# Fitting a nanobody to a helical face of a DUF86 protein

How does a binder cover a surface where greasy side chains sit beside charges of both signs? On this mostly helical face of a bacterial DUF86 domain-containing protein, leucines and a methionine lie among glutamates and arginines. Burying the nonpolar groups is generally favorable, but taking water away from a charge is costly unless a partner replaces it.

Target sequence: MSKDLLYLTSIGEALERITLYTMEGRAAFLASTLLQDGVIRNLIVIGEAVKNLSADLRESETTTPWKSIAGMRDVLIHDYLRVNLEQVWETVARDLPPLGLTVRSLIERQRND

Starting nanobody: QVQLVESGGGLVQPGGSLRLSCAASGFTVSDSLMTWVRQAPGKGPEWIAVIATSGFTRRTDSTKGRFTISRDNAKNTLYLQMTSLKPEDTALYYCAKIDFFGGPDAIAYRGPGTQVTVSS

Predicted structure:
């Protein structure tokens, strides 16, 4: 398995876990520290995996904000006591679905290469 | 083209069991996040269970462990095993393919559903 395929697979699994943890909606997420911790941990996993993707792969998908995704990990780690849960929800609801589609497409390309 | 067709519903007595099936075509079930949803008359949709591509599952607490999602990759089919059925389980049950996060908007495709009626 290539290094890029390993990291892309990790991103896909983390995105699926976030989806599972948020299926009950915004109110349930905001009311449960267990769901919040699960989502935040998987966002950190995503950011770390993106940092390890090859430059060639990231440049092949210029519409994906790779730097912003990688930087999300650093914000969540360094400012964990002041994490804005409303912004975490907005990130999950707005920004992760396009990433998921991109990651699925990239995994299929890597498997066929 | 993506198509989902449910079967296995029907009339059953309280305490009985049913296994619902969802035959998929146009995509591979094991490559998708799949869910079962039910809708009773006059109520909104209620998700029941979800299975991830990895095989990890999560289910709603409201059914108290009586319903189990599974899949058969060789048959490209999703299942819902229902046990200890109660009248409040009466609903239209449908399977759905979920794209990534979006709540109710995450359902990319659904089937027409199969009716489950629990009555003496």
């Amino acid at each position: 398995m290539s290094k890029d395929l390993l990291y892309l697979t990790s991103i896909g699994e983390a995105l699926e876990r976030i989806t599972l943890y948020t299926m009950e909606g915004r109110a349930a997420f905001l009311a449960s520290t267990l769901l919040q911790d699960g989502v935040i941990r998987n966002l950190i996993v995503i950011g770390e995996a993106v940092k390890n993707l090859s430059a060639d792969l990231r440049e092949s998908e210029t519409t994906t904000p790779w730097k912003s995704i990688a930087g999300m990990r650093d914000v969540l780690i360094h400012d964990y006591l002041r994490v804005n849960l409303e912004q975490v929800w907005e990130t999950v609801a707005r920004d992760l679905p396009p990433l998921g589609l991109t990651v699925r497409s990239l995994i299929e390309r890597q498997r066929n290469d | 083209q993506v198509q989902l067709v449910e079967s296995g519903g029907g009339l059953v007595q309280p305490g009985g069991s049913l296994r619902l099936s969802c035959a998929a075509s146009g995509f591979t079930v094991s490559d998708s996040l799949m869910t079962w949803v039910r809708q009773a008359p006059g109520k909104g949709p209620e998700w029941i269970a979800v299975i991830a591509t990895s095989g990890f599952t999560r289910r709603t607490d409201s059914t108290k462990g009586r319903f189990t999602i599974s899949r058969d990759n060789a048959k490209n089919t999703l299942y819902l095993q229902m046990t200890s059925l109660k009248p409040e389980d009466t609903a239209l049950y449908y399977c759905a393919k979920i794209d990534f996060f979006g709540g109710p908007d995450a359902i990319a495709y659904r089937g027409p559903g199969t009716q489950v009626t629990v009555s003496s």

Every structure and every change in binding described here comes from computation, not experiment. Each mutant is made from the best design so far, called the reference, and compared with it. Substitutions are always in the nanobody, whose binding loops are CDR1, CDR2 and CDR3, and numbering runs sequentially along each chain.

## CDR2 and the middle of CDR3

Is Thr53Gln with Phe56Trp and Arg58Lys, all in CDR2, an upgrade over the starting design? No, it is a predicted downgrade. Two side chains grow and the third keeps its positive charge, but neither design has a dependable placement on the target, so contacts cannot explain the loss.

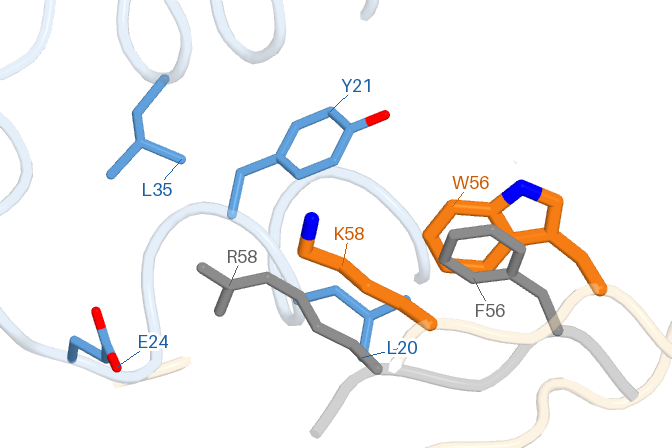
Arg58Lys and Phe56Trp, with old side chains in gray, new ones in orange, and target Leu20, Tyr21, Glu24 and Leu35 in blue. Here and below, any dashes link polar atoms that lie close in one sampled model; only those that persist from model to model count as bonds in the text.

Is Thr53Lys in CDR2 with Phe100His in CDR3 beneficial, detrimental or neutral? Neutral, by prediction. With an added positive charge and a more polar ring, the nanobody's position remains uncertain, and the start remains the reference.

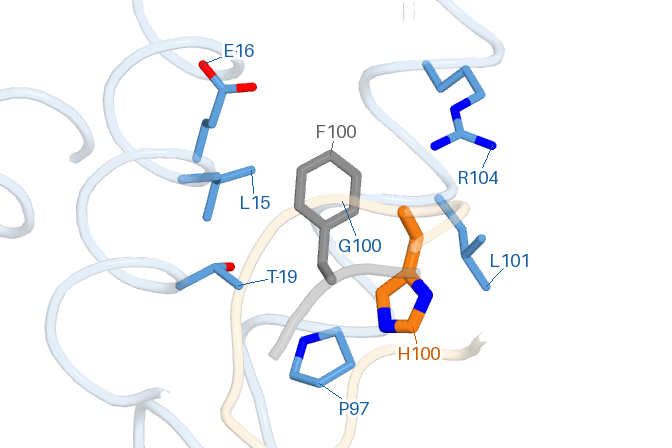
Phe100His with target Leu15, Glu16, Gly100 and Arg104.

Do Phe56Tyr in CDR2 and Phe101Val in CDR3 strengthen or weaken the complex? They are expected to do neither. Binder Tyr56 rests against target Leu20, and binder Val101 against target Leu15, Leu96 and Pro97. These plausible nonpolar contacts bring no clear advantage, and neither substitution is kept.

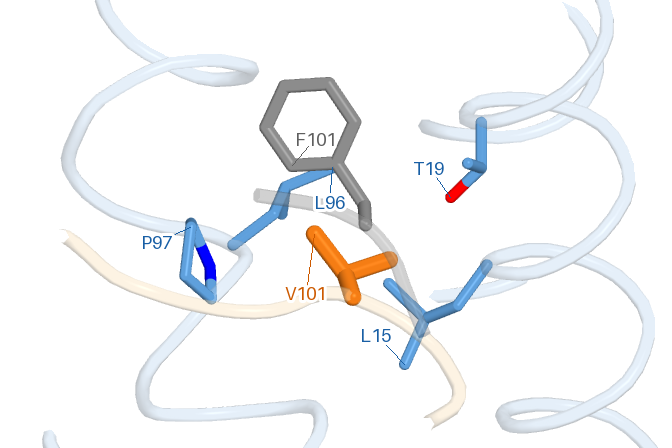
Phe101Val near target Leu15, Leu96 and Pro97, with the old binder laid onto the new pose.

Does Ser54Asp in CDR2 with Ile98Leu in CDR3 upgrade the reference? Yes, the predicted upgrade is large. The nanobody now has a defined placement, in which its Asp54 forms a salt bridge with target Arg17 and its Leu98 lies against target Met23. A charge pair and a nonpolar contact plausibly anchor the two loops, even though Asp54 also approaches the like charge of target Glu13. Neither substitution can be credited alone, and both enter the new reference.

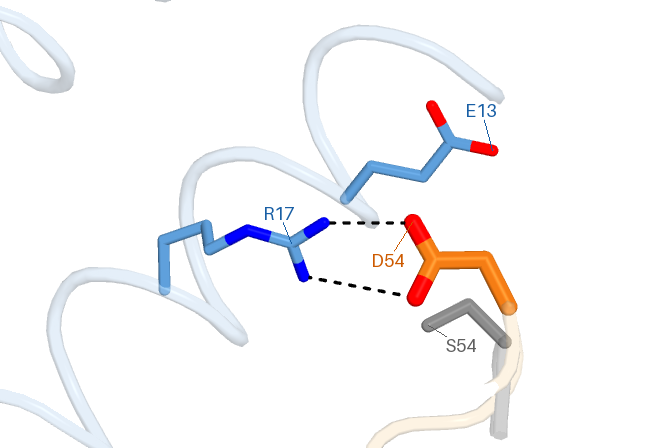
Ser54Asp with target Glu13 and Arg17.

## The surface around target Thr19 and Leu20

Which word fits Phe56Asp with Arg58Val: beneficial, detrimental or neutral? Detrimental, and strongly so in the prediction. In the reference, binder Phe56 covers target Arg17 and Leu20. Binder Arg58 lies along target Leu20 and Tyr21, hydrogen-bonds to the Leu20 backbone and pairs with target Glu24. The mutant cannot be placed reliably, perhaps because aspartate is a poor cover for leucine and valine offers none of arginine's polar bonds.

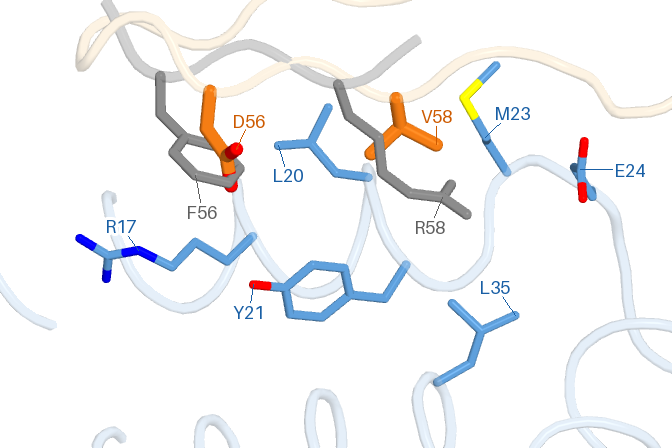
Arg58Val and Phe56Asp with target Arg17, Leu20, Tyr21 and Glu24.

Do Leu33Tyr in CDR1 and Phe100Tyr and Phe101Tyr in CDR3 strengthen or weaken the complex? They greatly weaken it, as modelled. In the reference, binder Leu33 meets target Thr19 and Leu20, and binder Phe100 meets target Leu15, Glu16, Gly100 and Arg104. Binder Phe101 bonds through its backbone to Thr19 and sits among target Thr22, Trp89, Val92, Ala93 and Pro97. The mutant has no clear docking position. Extra bulk or buried hydroxyls may be responsible, but no one tyrosine can be singled out.

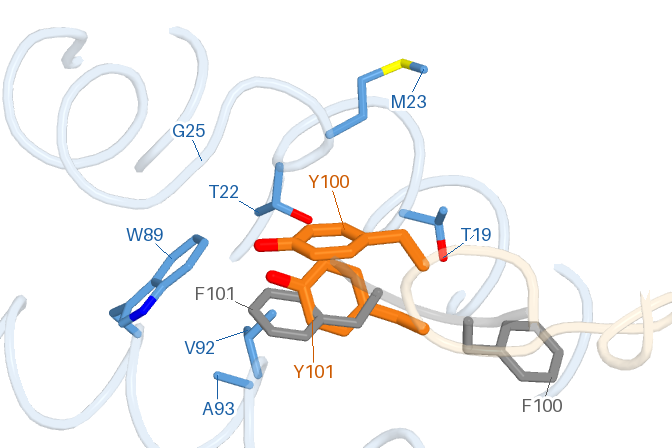
Phe101Tyr and Phe100Tyr with target Thr19, Thr22, Trp89 and Val92.

Is Arg58Trp with Phe100Leu an upgrade? No, it is a large predicted downgrade, and the placement again becomes uncertain. Tryptophan cannot reproduce the salt bridge from binder Arg58 to target Glu24, while leucine offers less surface than the ring that lies against target Leu15 and Glu16. This mutant alone cannot separate the two effects.

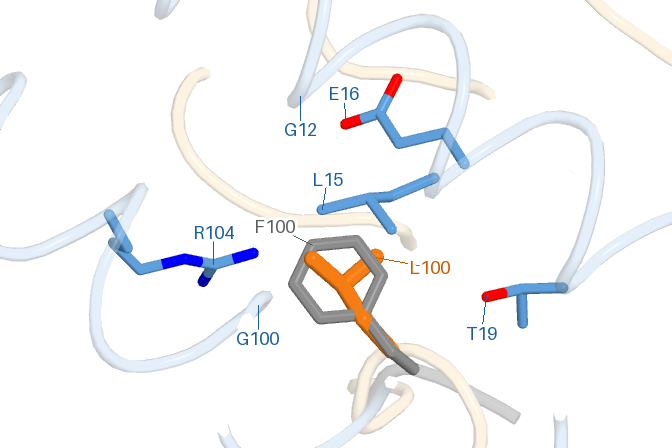
Phe100Leu with target Leu15, Glu16, Gly100 and Arg104.

## CDR3 between target Met23 and Arg104

Are Thr53Ser, Asp99Glu and Phe101Gly together beneficial, detrimental or neutral? Beneficial for predicted binding, and all three pass into the new reference. Binder Asp99 only grazes target Thr19, whereas Glu99, one methylene longer, forms a salt bridge with target Arg104. Binder Ser53 gives up threonine's close packing on target Glu16 but keeps the backbone and side-chain hydrogen bonds to it. Binder Gly101 loses the ring's contacts yet retains the backbone bond to Thr19. The new charge pair may outweigh the lost surface, although the substitutions are not tested separately.

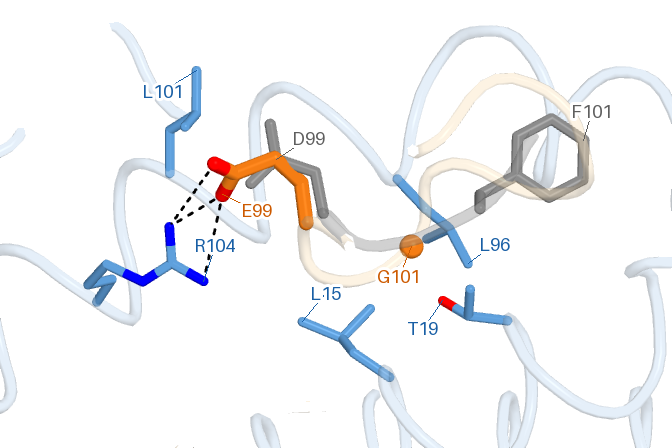
Phe101Gly and Asp99Glu near target Leu15, Thr19 and Arg104, with the old binder laid onto the new pose.

Do Phe56Lys, Leu98Gln and Gly101Ser strengthen or weaken the complex? They are predicted to weaken it. Binder Lys56 loses the ring's contact with target Leu20 and puts a positive charge against target Arg17. Binder Gln98 leaves target Met23 and merely brushes target Thr19. Binder Ser101 touches target Pro97 but lacks the backbone bond to Thr19. Any of these could contribute.

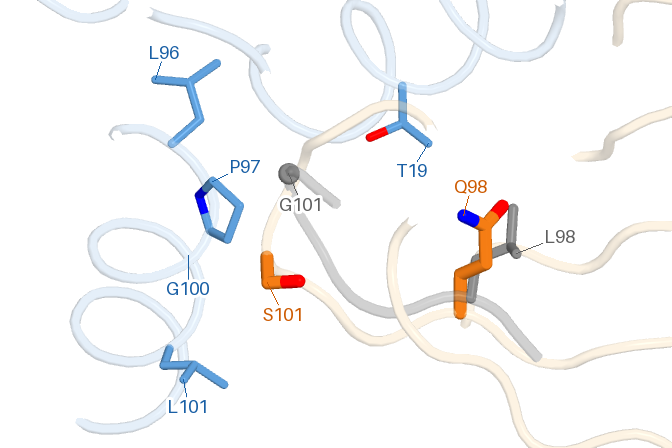
Gly101Ser and Leu98Gln near target Thr19 and Pro97, with the old binder laid onto the new pose.

Is Gly101Ser with Pro104Leu, both in CDR3, an upgrade? No, the prediction is a sideways move, and the reference stands. Here binder Ser101 keeps the backbone bond to target Thr19, so serine seems tolerable in some settings. Binder Pro104 only skims target Thr22, Met23, Gly25 and Trp89, and Leu104 finds no lasting contact. Binder Val50 also parts from Met23, with no evident net cost.

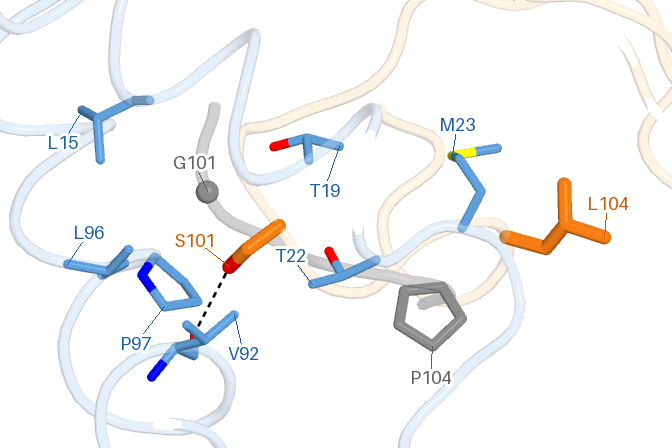
Gly101Ser and Pro104Leu with target Thr19, Thr22, Met23 and Pro97.

## The charged borders

Is the combination of Asp54Ser, Glu99Asp and Phe100Glu beneficial, detrimental or neutral? Highly detrimental, as computed, with no trustworthy placement. Serine cannot keep the salt bridge to target Arg17, and the partner of target Arg104 is shortened. A carboxylate also replaces the ring that lies against target Gly12, Leu15, Glu16 and Gly100. Losing an attraction while adding a possible repulsion from Glu16 is a reasonable explanation.

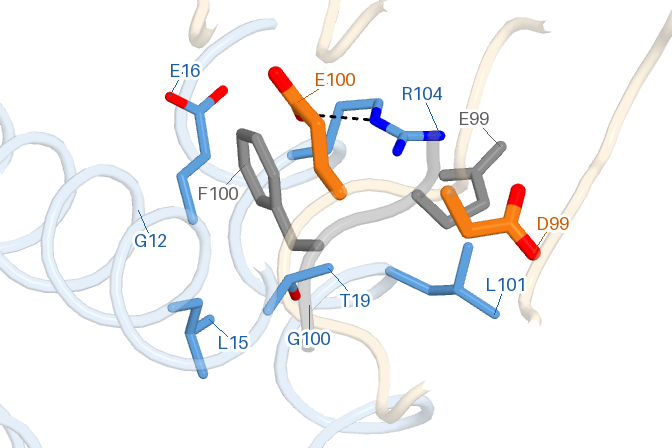
Phe100Glu and Glu99Asp with target Leu15, Glu16 and Arg104.

Do Leu33Phe, Arg58Pro and Gly103Asp, one in each loop, strengthen or weaken the complex? They weaken the modelled complex severely. Binder Phe33 keeps leucine's contacts with target Glu16 and Thr19 and adds target Leu20. Binder Pro58 still touches Leu20, but loses the hydrogen bond to its backbone and the salt bridge to target Glu24. Binder Asp103 gives up glycine's faint contact with target Thr19 and Thr22, and binder Asp54 comes near target Glu13. The missing arginine is a likely cause, since every mutant replacing it fares worse, though always alongside other substitutions.

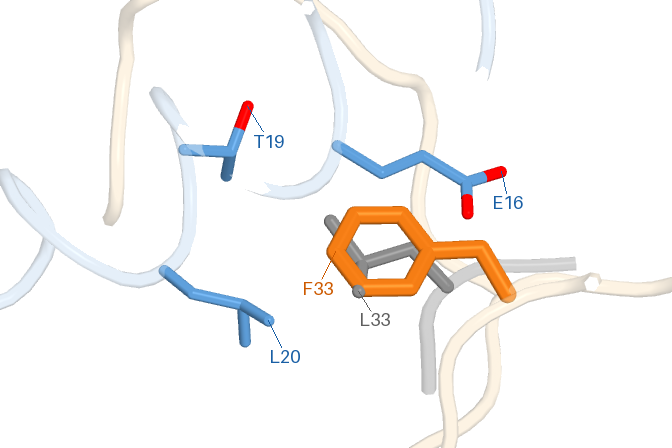
Leu33Phe with target Glu16, Thr19 and Leu20.

## CDR3 beside target Leu15 and Val92

Is Phe100Leu with Pro104Gly an upgrade over the reference? Yes, it is a predicted upgrade and becomes the new reference. Binder Leu100 keeps target Leu15 and Glu16 while releasing target Gly12 and Gly100, and binder Gly104 only grazes target Thr19 and Met23. Elsewhere, binder Gly102 gains a backbone-to-backbone hydrogen bond with target Val92, and binder Ala52 settles against Glu16, although framework Asp61 nears the like charge of target Glu24. A smaller side chain and a freer backbone may let the loop seat better. The result also points to Arg58Trp as the likelier problem in the earlier mutant carrying Phe100Leu.

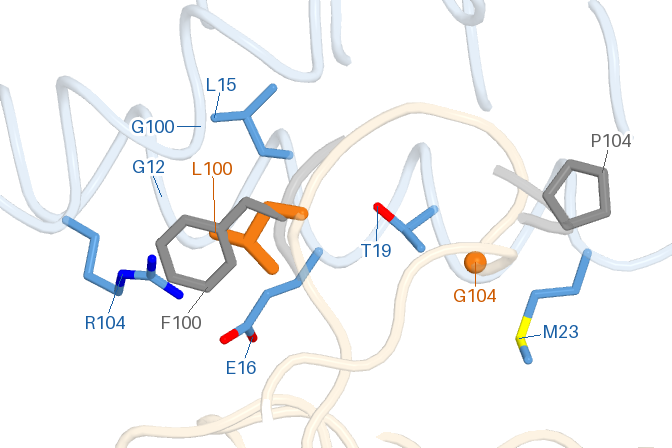
Phe100Leu and Pro104Gly with target Leu15, Glu16, Thr19 and Met23.

Are Gly104Ser and Ala108Tyr, both in CDR3, beneficial, detrimental or neutral? Detrimental, by prediction. Binder Ser104 lightly brushes target Thr22, Met23, Gly25 and Trp89, and position 108 has no persistent contact before or after. Binder Leu100 gains target Gly100 and binder Asp61 moves away from target Glu24, but binder Ala52 loses target Glu16. These mixed shifts do not clearly explain the decline.

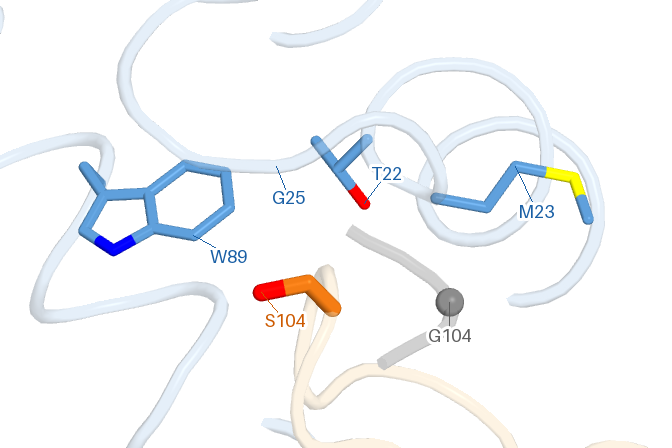
Gly104Ser near target Thr22, Met23, Gly25 and Trp89, with the old binder laid onto the new pose.

Do Glu99Asp and Gly101Ser strengthen or weaken the complex? They are expected to weaken it greatly. Binder Asp99 loses the salt bridge to target Arg104 and scarcely reaches target Thr19, while binder Ser101 trades the backbone bond to Thr19 for contact with target Pro97. The binder's Gly102 bond and Ala52 contact also disappear, and its Asp54 nears target Glu13. Such scattered changes suggest that the whole nanobody shifts, and a regained contact between its Arg58 and target Tyr21 does not compensate.

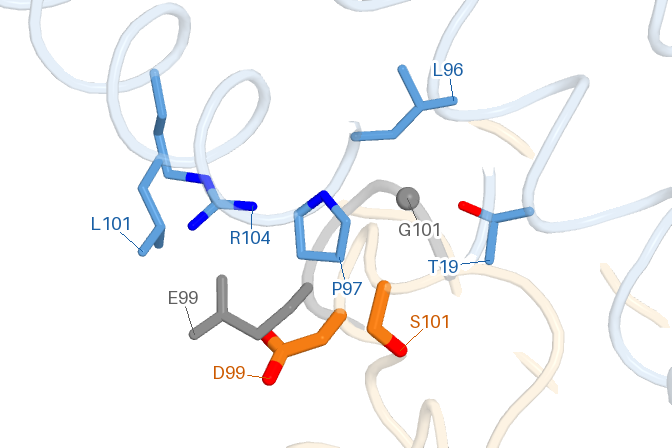
Gly101Ser and Glu99Asp with target Thr19, Pro97 and Arg104.

Is Glu99Lys with Leu100Phe an upgrade? No, it is computed to be a downgrade. Lysine cannot pair with positively charged target Arg104 and makes only slight contact with target Thr19. Binder Phe100 regains target Gly100, but the binder's Gly102 bond and Ala52 contact are lost. Both the charge reversal and the bulkier ring may matter.

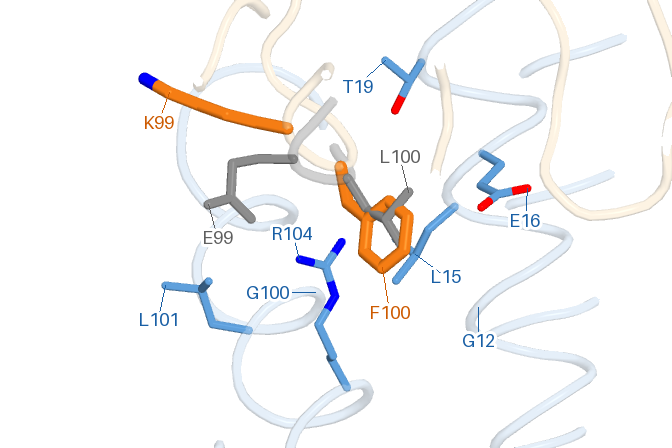
Leu100Phe and Glu99Lys with target Leu15, Glu16, Gly100 and Arg104.

Is Glu99Asp with Leu100Glu beneficial, detrimental or neutral? Detrimental to predicted binding. Binder Asp99 and Glu100 both form salt bridges with target Arg104, so aspartate can reach it in this setting. However, Glu100 lies against target Leu15 and Glu16, bringing charge to a nonpolar side chain and another acid, and binder Leu98 loses target Met23. Those costs appear to outweigh the added salt bridge.

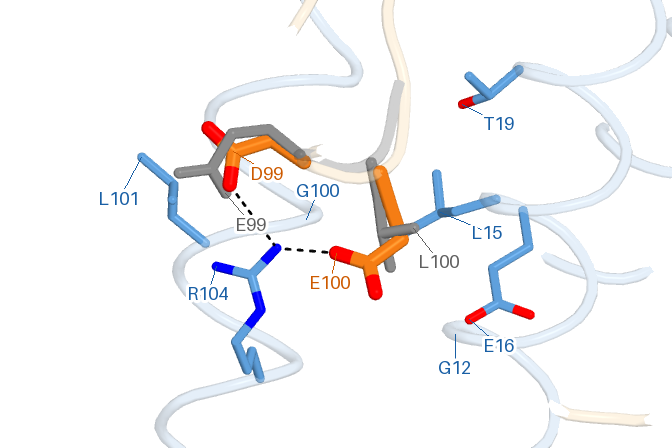
Leu100Glu and Glu99Asp with target Leu15, Glu16 and Arg104.

## The whole interface

The best design carries Thr53Ser, Ser54Asp, Ile98Leu, Asp99Glu, Phe100Leu, Phe101Gly and Pro104Gly. It is predicted to bind far better than the start, with moderate confidence in the modelled interface.

Final sequence: QVQLVESGGGLVQPGGSLRLSCAASGFTVSDSLMTWVRQAPGKGPEWIAVIASDGFTRRTDSTKGRFTISRDNAKNTLYLQMTSLKPEDTALYYCAKLELGGGGDAIAYRGPGTQVTVSS

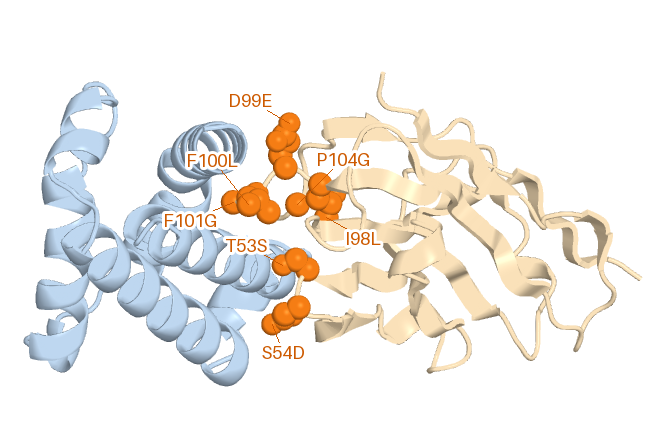
The whole final complex, with the target in pale blue, the binder in pale orange and side chains that differ from the start as orange spheres.

The predictions favor a binder that meets the target's charges with opposite ones: Asp54 for target Arg17, Arg58 for target Glu24 and Glu99 for target Arg104. Binder Asp31, never varied, also pairs with target Arg111. Between these charges, they favor nonpolar side chains: Phe56 on target Leu20, Leu98 on target Met23, Leu100 on target Leu15 and Leu33 beside target Thr19, supported by the binder's Trp47 and Val50. Small residues suit the close approaches, where binder Ser53, Gly101 and Gly102 hydrogen-bond to target Glu16, Thr19 and Val92 respectively, and Gly104 may give CDR3 freedom to fit.

The predictions disfavor mutants that replace Arg58, put a charge at binder position 56 or 100, make position 98 polar, or shorten or reverse the acid at 99. Because the substitutions come in groups, each of these preferences is an inference from their combined outcomes.